The target was a DUF2132 domain-containing protein.

Target sequence: MPQEQPNNPLHGITLAQILEQLVQHYGWQELAERIPINCFRSNPSLKSSLTFLRKTPWARERVEGLYLKLRRQTQS

Starting nanobody, numbered sequentially rather than by an antibody scheme: QWQLVESGGGLVQAGGSLRLSCTASGRTSIGGNMGWYRQTAGNEREWVAFINGLDQIKYADSVKGRFTISRDNAKNTVYLQMNSLKPEDTAVYYCARIFINLRTGEKTHYWGQGTPVTVSS

Every statement about binding here rests on computed assessments of predicted structures, and nothing was measured.

The first variant, Gly31Ser/Asn33Glu in the binder's CDR1, had a higher predicted affinity than the starting design. Gly31 had only grazed target Tyr26 and Gly27, and Asn33 had done little more at Gln24 and His25. Ser31 hydrogen-bonded to the backbone of target Tyr26 and Glu30 and lay against Gly27 and Gln29. Binder Glu33 rested on target Gln24 and His25, bonding to the histidine both main chain to main chain and through a side chain. Binder Leu54 lost its contact with target Glu20, but the new polar anchoring probably outweighed that. Both replacements were kept, and this became the baseline.

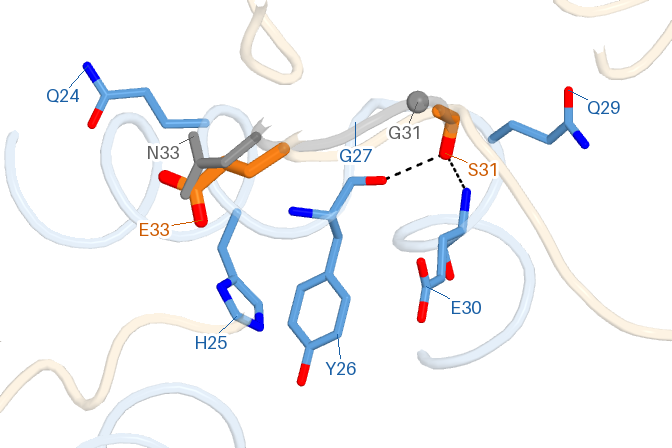
Gly31Ser/Asn33Glu beside target Gln24 to Gly27, Gln29 and Glu30, with old side chains in gray, new ones in orange and target residues in blue. Only one of the repeated predictions is pictured each time, with dashes for its possible hydrogen bonds; some don't hold up in repeat predictions, and the text doesn't count them.

Phe99Trp, in CDR3, left predicted affinity about where it was. The phenylalanine had contacted target His25 and Gln75, while the larger indole kept His25 and exchanged Gln75 for Tyr26. It looked like an even trade, and Phe99 stayed.

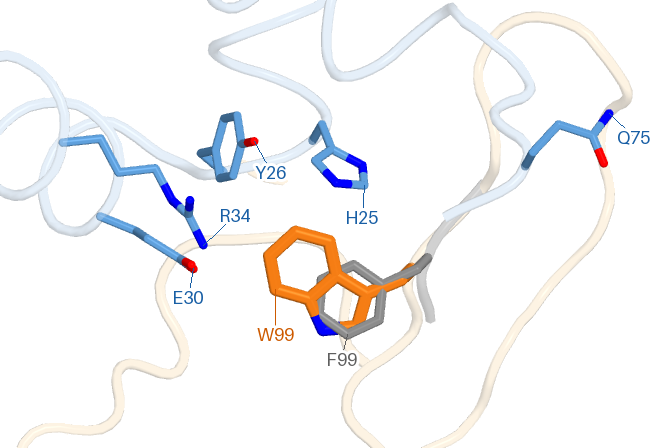
Phe99Trp with target His25, Tyr26, Glu30, Arg34 and Gln75.

Ser31Asp/Phe99Asn was predicted to bind far worse. The nanobody could no longer be placed reliably, so there were no new contacts to inspect. Aspartate may have been a poor substitute for a hydroxyl bonded to the target backbone, and asparagine removed the aromatic ring that lay on target His25. Either could have been responsible, and neither was retained.

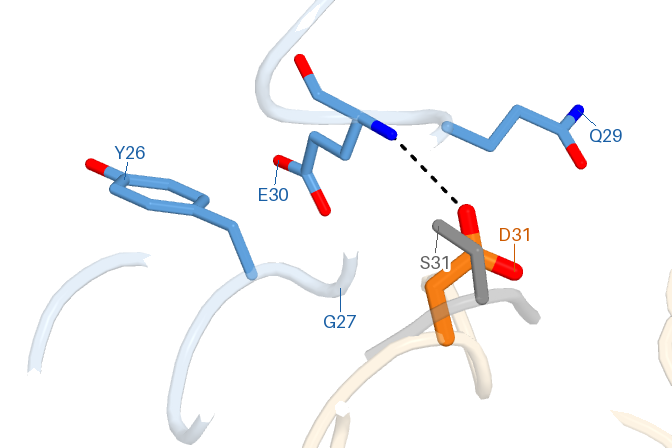
Ser31Asp with target Tyr26, Gly27, Gln29 and Glu30.

Leu102Phe, in CDR3, was expected to enhance affinity. Leucine had reached target Tyr67, Leu70 and Arg71 on one helix. Phenylalanine held those and also met Gln21, Leu22 and His25 on the helix that CDR1 was already gripping. A broad, flat, nonpolar ring apparently filled the space between the helices better, enough to offset the loss of the side-chain hydrogen bond between binder Glu33 and target His25. Phe102 joined Ser31 and Glu33 in the baseline.

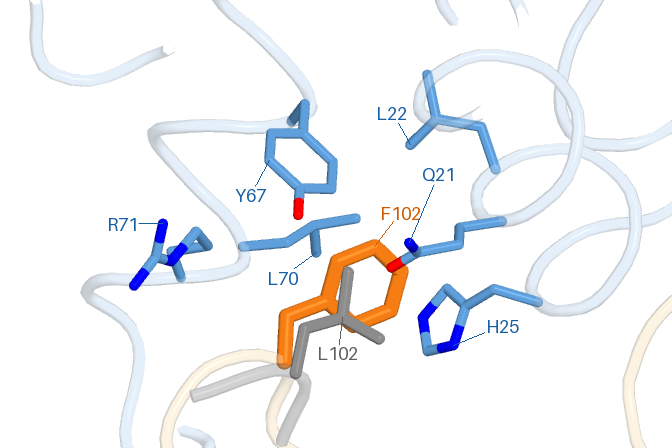
Leu102Phe among target Gln21, Leu22, His25, Tyr67, Leu70 and Arg71.

In CDR2, Gly53Leu ranked far worse than this new baseline. Gly53 had made a main-chain hydrogen bond with the backbone of target Gln24, and with leucine there was no dependable model of the complex. Such a bond brings two chains very close, so a bulky side chain probably had nowhere to go.

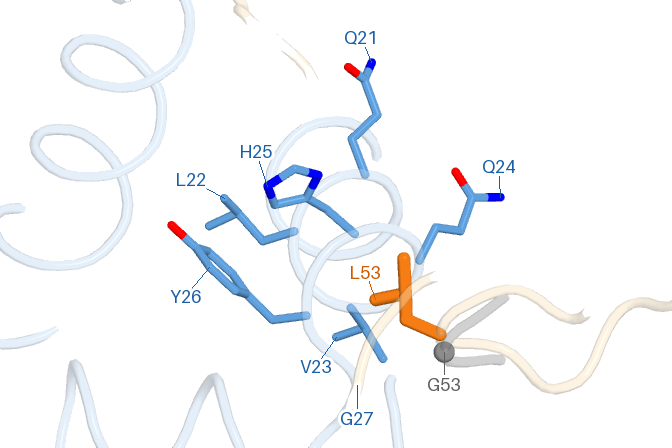
Gly53Leu superimposed on the baseline pose, with target Gln21 through Gly27.

Gly53Ser/Ile100Leu was computed to be strongly unfavorable, and its docking was uncertain. Binder Ile100 had only brushed target His25, and leucine was a conservative substitute. Suspicion therefore fell on the serine, which sat at the backbone contact with target Gln24, although the pair did not separate the two effects.

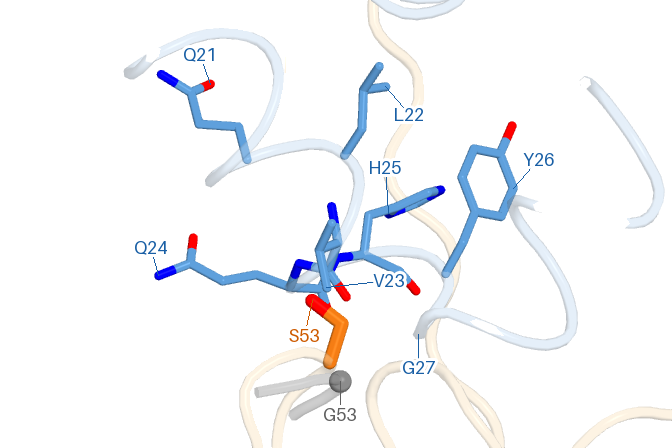
Gly53Ser laid onto the baseline pose beside target Gln21 through Gly27.

With Gly53Ala alone, predicted affinity was much lower. Adding just a methyl group at the residue bonded to target Gln24 was enough to leave the complex without a convincing arrangement. Either there was no room for even a beta carbon, or the loop needed backbone angles that only glycine adopts easily. The baseline kept its glycine.

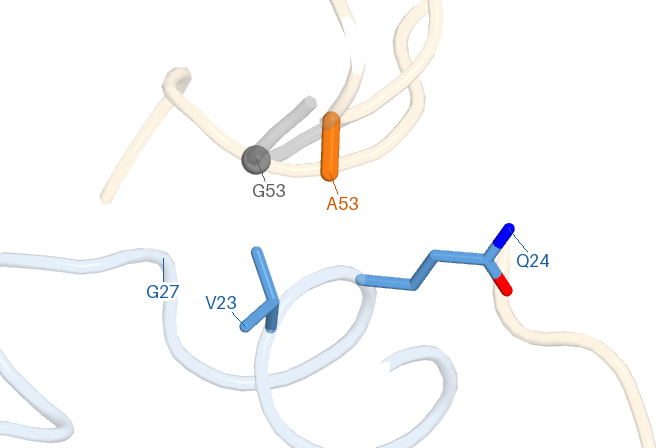
Gly53Ala with target Val23, Gln24 and Gly27.

Ser31Asn/Gly53Thr was expected to reduce affinity sharply. Both original residues had hydrogen-bonded to the target backbone, and no trustworthy binding mode emerged without them. Given the alanine result, a beta-branched threonine at 53 was probably sufficient to cause the drop, which left the tolerance for asparagine at 31 unknown.

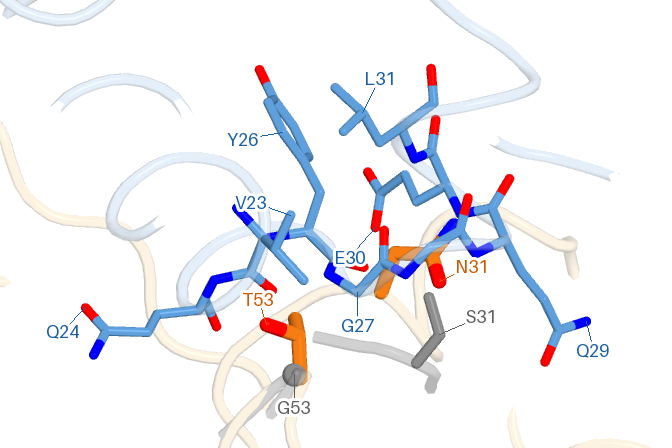
Ser31Asn/Gly53Thr overlaid on the baseline pose, with target Val23, Gln24 and Tyr26 through Leu31.

Tyr110Ala, toward the end of CDR3, ranked about level with the baseline. Neither residue made a persistent contact with the target, which is presumably why so large a ring could be removed at no evident cost. The side-chain hydrogen bond between binder Glu33 and target His25 reappeared without a net benefit, and the replacement was not carried forward.

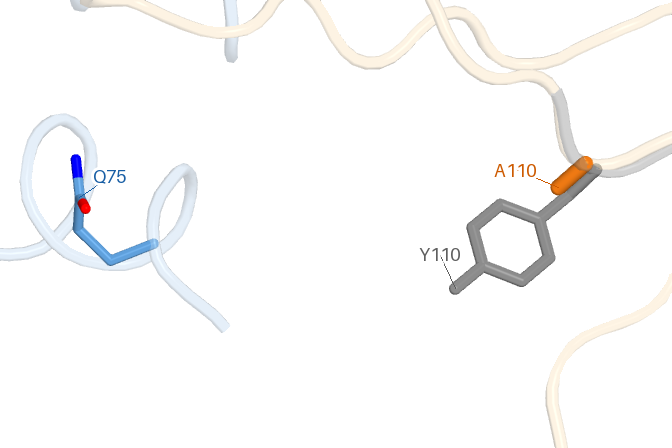
Tyr110Ala with target Gln75.

Gly32Ala, in CDR1, was predicted to bind worse. Alanine preserved the glycine's backbone hydrogen bond with target Tyr26 and even added packing against that residue, but the neighboring binder Glu33 lost its packing on target Gln24 and His25. The methyl group seems to have nudged the loop, gaining a local contact at the expense of more useful ones next door. Gly32 remained.

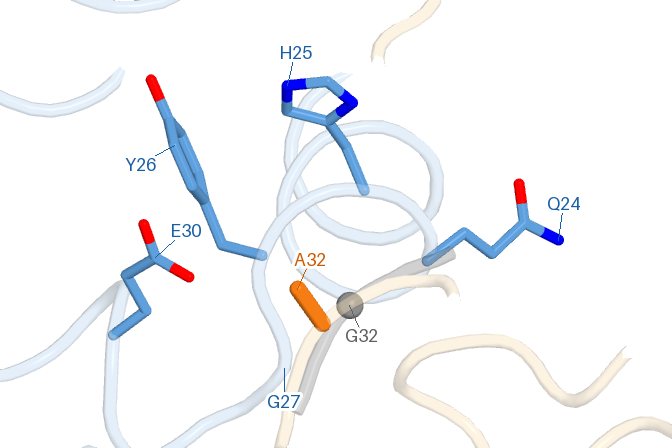
Gly32Ala beside target Gln24, His25, Tyr26, Gly27 and Glu30.

Ser29Lys, also in CDR1, was computed to be roughly neutral. Serine had scarcely reached target Gln29 and Glu30, whereas lysine lay along target Gln29 and Glu33 and formed a salt bridge with the latter. Ion pairs at the rim of an interface often earn little, because the charges give up water and a flexible side chain gives up freedom. That may have applied here, and Ser29 stayed.

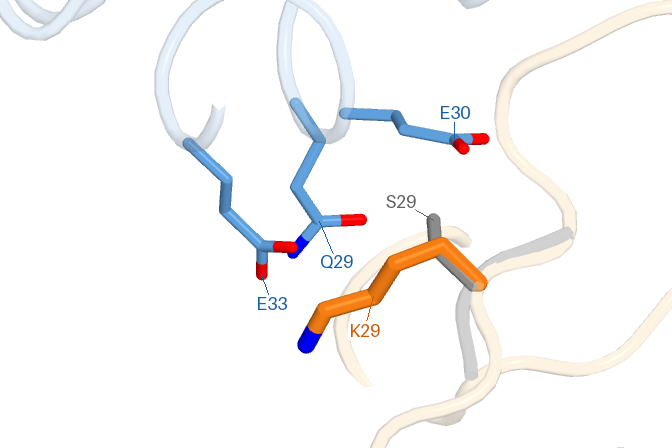
Ser29Lys with the target's Gln29, Glu30 and Glu33.

Predicted affinity fell steeply with Ser31Tyr/Gly32Glu. The two small residues had both bonded to the backbone of target Tyr26, and their larger successors gave no well-defined complex. Crowding was a likely cause, since even alanine had been unfavorable at 32, and the new carboxylate may also have been repelled by target Glu30. The share of each replacement could not be determined.

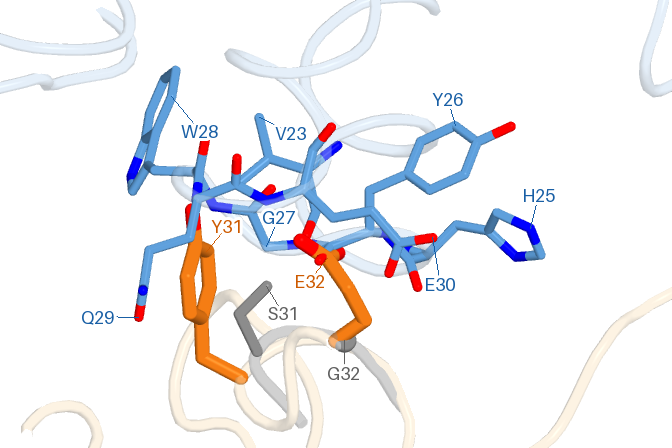
Ser31Tyr/Gly32Glu placed on the baseline pose, with target Val23 and His25 through Glu30.

Asn52His/Gly53Gln ranked far below the baseline. Binder Asn52 had leaned against target Gln24 while Gly53 bonded to its backbone, and the variant could not be docked with any certainty. Loss of the glycine was again a plausible explanation by itself, so little could be learned about histidine at 52.

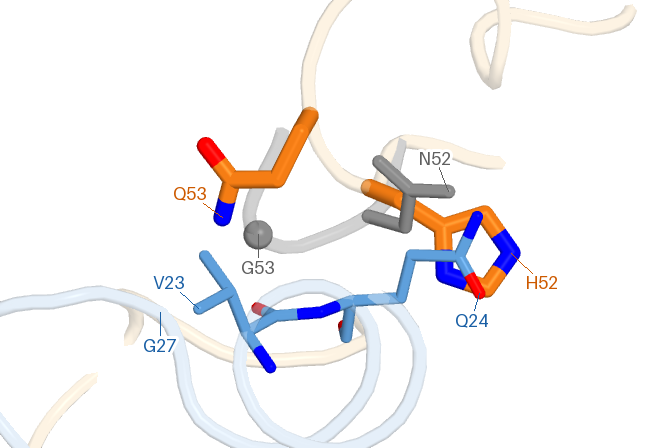
Asn52His/Gly53Gln superimposed on the baseline pose near target Val23, Gln24 and Gly27.

For Gly53Thr/Phe99Leu, the prediction was much weaker binding, with no settled orientation on the target. Leucine may have covered target His25 less well than the aromatic ring had. However, every variant that put a side chain at 53 had fared this way whatever accompanied it, so the threonine was the likelier cause.

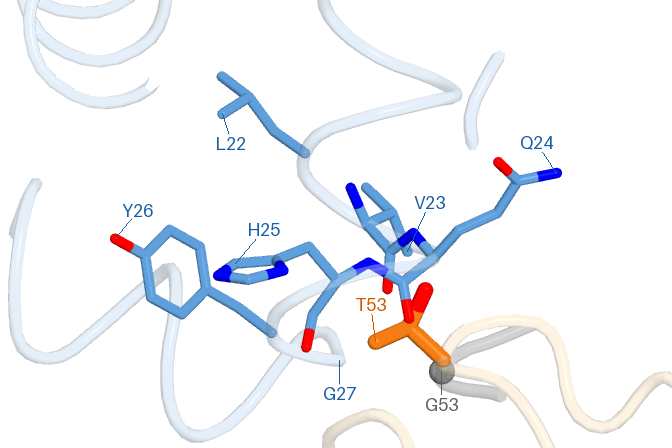
Gly53Thr laid onto the baseline pose, with target Leu22 through Gly27.

Ser31Gly/Phe102Leu, which restored two starting residues while keeping binder Glu33, was computed to be highly unfavorable. Gly31 merely skimmed target Tyr26 and Gly27, without the serine's hydrogen bonds. Leu102 retained target Tyr67, Leu70 and Arg71 but no longer reached Gln21, Leu22 or His25, and binder Arg97 lost a salt bridge with target Glu30. The drop was larger than the earlier gain from Leu102Phe alone, suggesting that Ser31 contributed in its own right. Both Ser31 and Phe102 were retained.

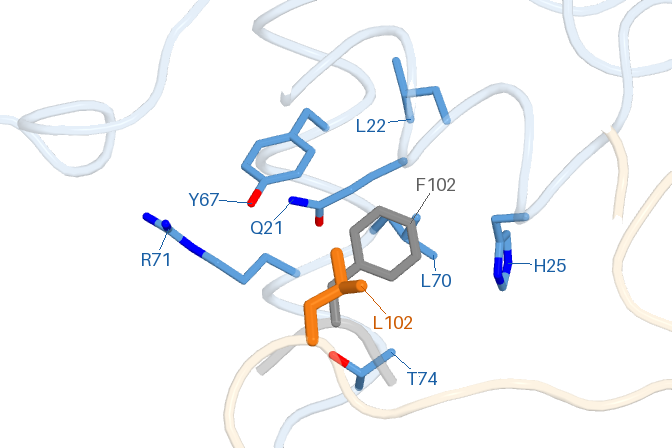
Phe102Leu with target Gln21, Leu22, His25, Tyr67, Leu70, Arg71 and Thr74.

Phe102Tyr was predicted to bind far worse. Where phenylalanine had been seated between two helices, tyrosine made only glancing contact with target Gln21, Gln24 and His25 and lost Leu22, Tyr67, Leu70 and Arg71. The residues differ only by a hydroxyl at the tip of the ring. That tip probably pointed into a snug, nonpolar recess with neither space nor a hydrogen-bonding partner for it.

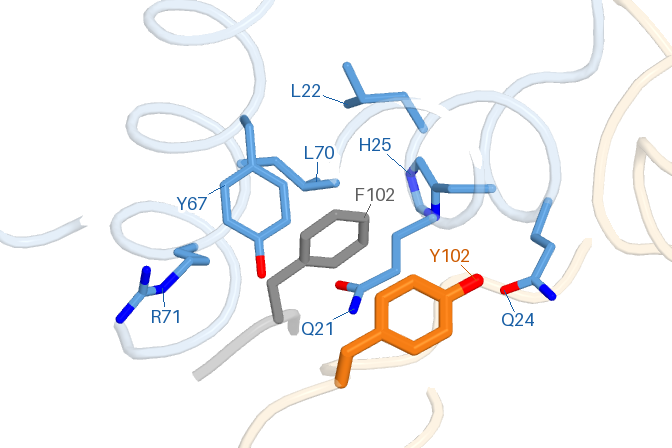
Phe102Tyr with target Gln21, Leu22, Gln24, His25, Tyr67, Leu70 and Arg71.

At the adjacent CDR3 position, Asn101Asp was expected to reduce affinity greatly. Asparagine had hydrogen-bonded to the backbone of target Gln73, which aspartate hardly touched. Binder Phe102 also lost contact with target Leu22 and Arg71, and the return of the hydrogen bond from binder Glu33 to target His25 did not compensate. An amide can donate a hydrogen bond to a backbone carbonyl and a carboxylate cannot, so Asn101 may have been a tether that kept the neighboring ring seated. It stayed in the baseline.

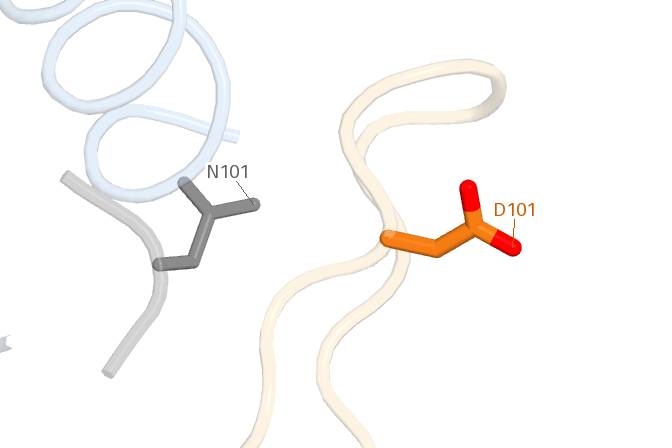
Asn101Asp with the baseline binder laid onto the variant's pose and no target residue near enough to be drawn.

Leu54Gln/Tyr110Gly had a lower predicted affinity and was not adopted. In CDR2, Leu54 had covered target Val23, Gln24 and Leu46, while glutamine kept only Gln24 and added a hydrogen bond to it. Position 110 had no lasting target contact before or after. Elsewhere, binder Glu33 regained its hydrogen bond to target His25, and Phe102 gained a backbone hydrogen bond with target Leu70 but lost Leu22. The extra polar bonds apparently did not repay the lost hydrophobic packing, though glycine at 110 might also have loosened CDR3 in a way that alanine had not.

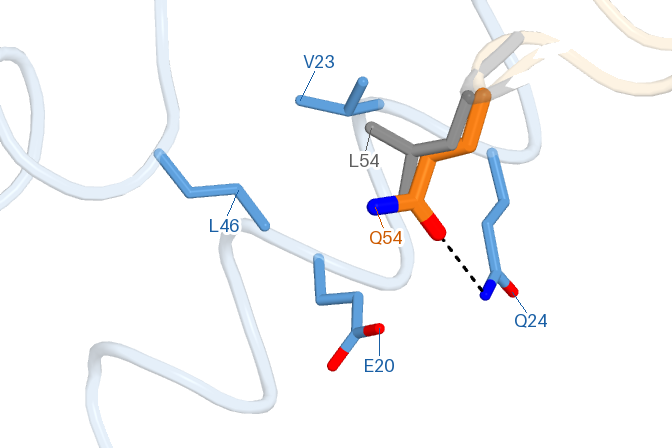
Leu54Gln with target Glu20, Val23, Gln24 and Leu46.

The best design overall was thus Gly31Ser/Asn33Glu/Leu102Phe, which ranked far better than the starting nanobody and had a confidently predicted interface.

Final sequence: QWQLVESGGGLVQAGGSLRLSCTASGRTSISGEMGWYRQTAGNEREWVAFINGLDQIKYADSVKGRFTISRDNAKNTVYLQMNSLKPEDTAVYYCARIFINFRTGEKTHYWGQGTPVTVSS

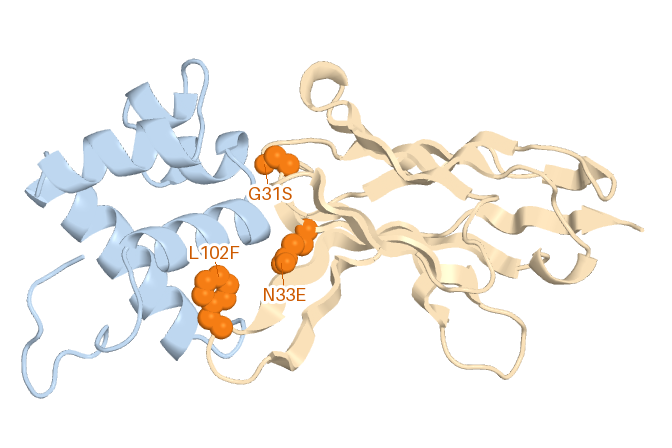
The whole final complex, with the target in pale blue, the binder in pale orange and the side chains of Gly31Ser/Asn33Glu/Leu102Phe as orange spheres.

Taken together, the predictions favored a binder that lay close against the target backbone from Gln24 to Glu30, where one helix ends and the next begins. In CDR1 this meant a small hydrogen-bonding serine at 31, glycine at 32, and glutamate at 33 against target Gln24 and His25, although the glutamate's gain was seen only together with the serine. In CDR2 it meant glycine at 53 above all, with Asn52 and Gln56 also engaging target Gln24, and probably a nonpolar side chain at 54 to cover target Val23 and Leu46.

In CDR3, the predictions favored phenylalanine at 102, spanning the helices that carry target Leu22 and Tyr67, and a neutral hydrogen-bond donor at 101 for the backbone of target Gln73. Either phenylalanine or tryptophan served at 99 against target His25, while binder Arg97, which was never varied, bonded to the His25 backbone and paired with target Glu30. Little was computed to change on adding a salt bridge at binder position 29 or trimming 110 to alanine. What the predictions argued against was any side chain at 53, added bulk around 31 and 32, a carboxylate at 101, and a smaller or hydroxyl-tipped residue at 102.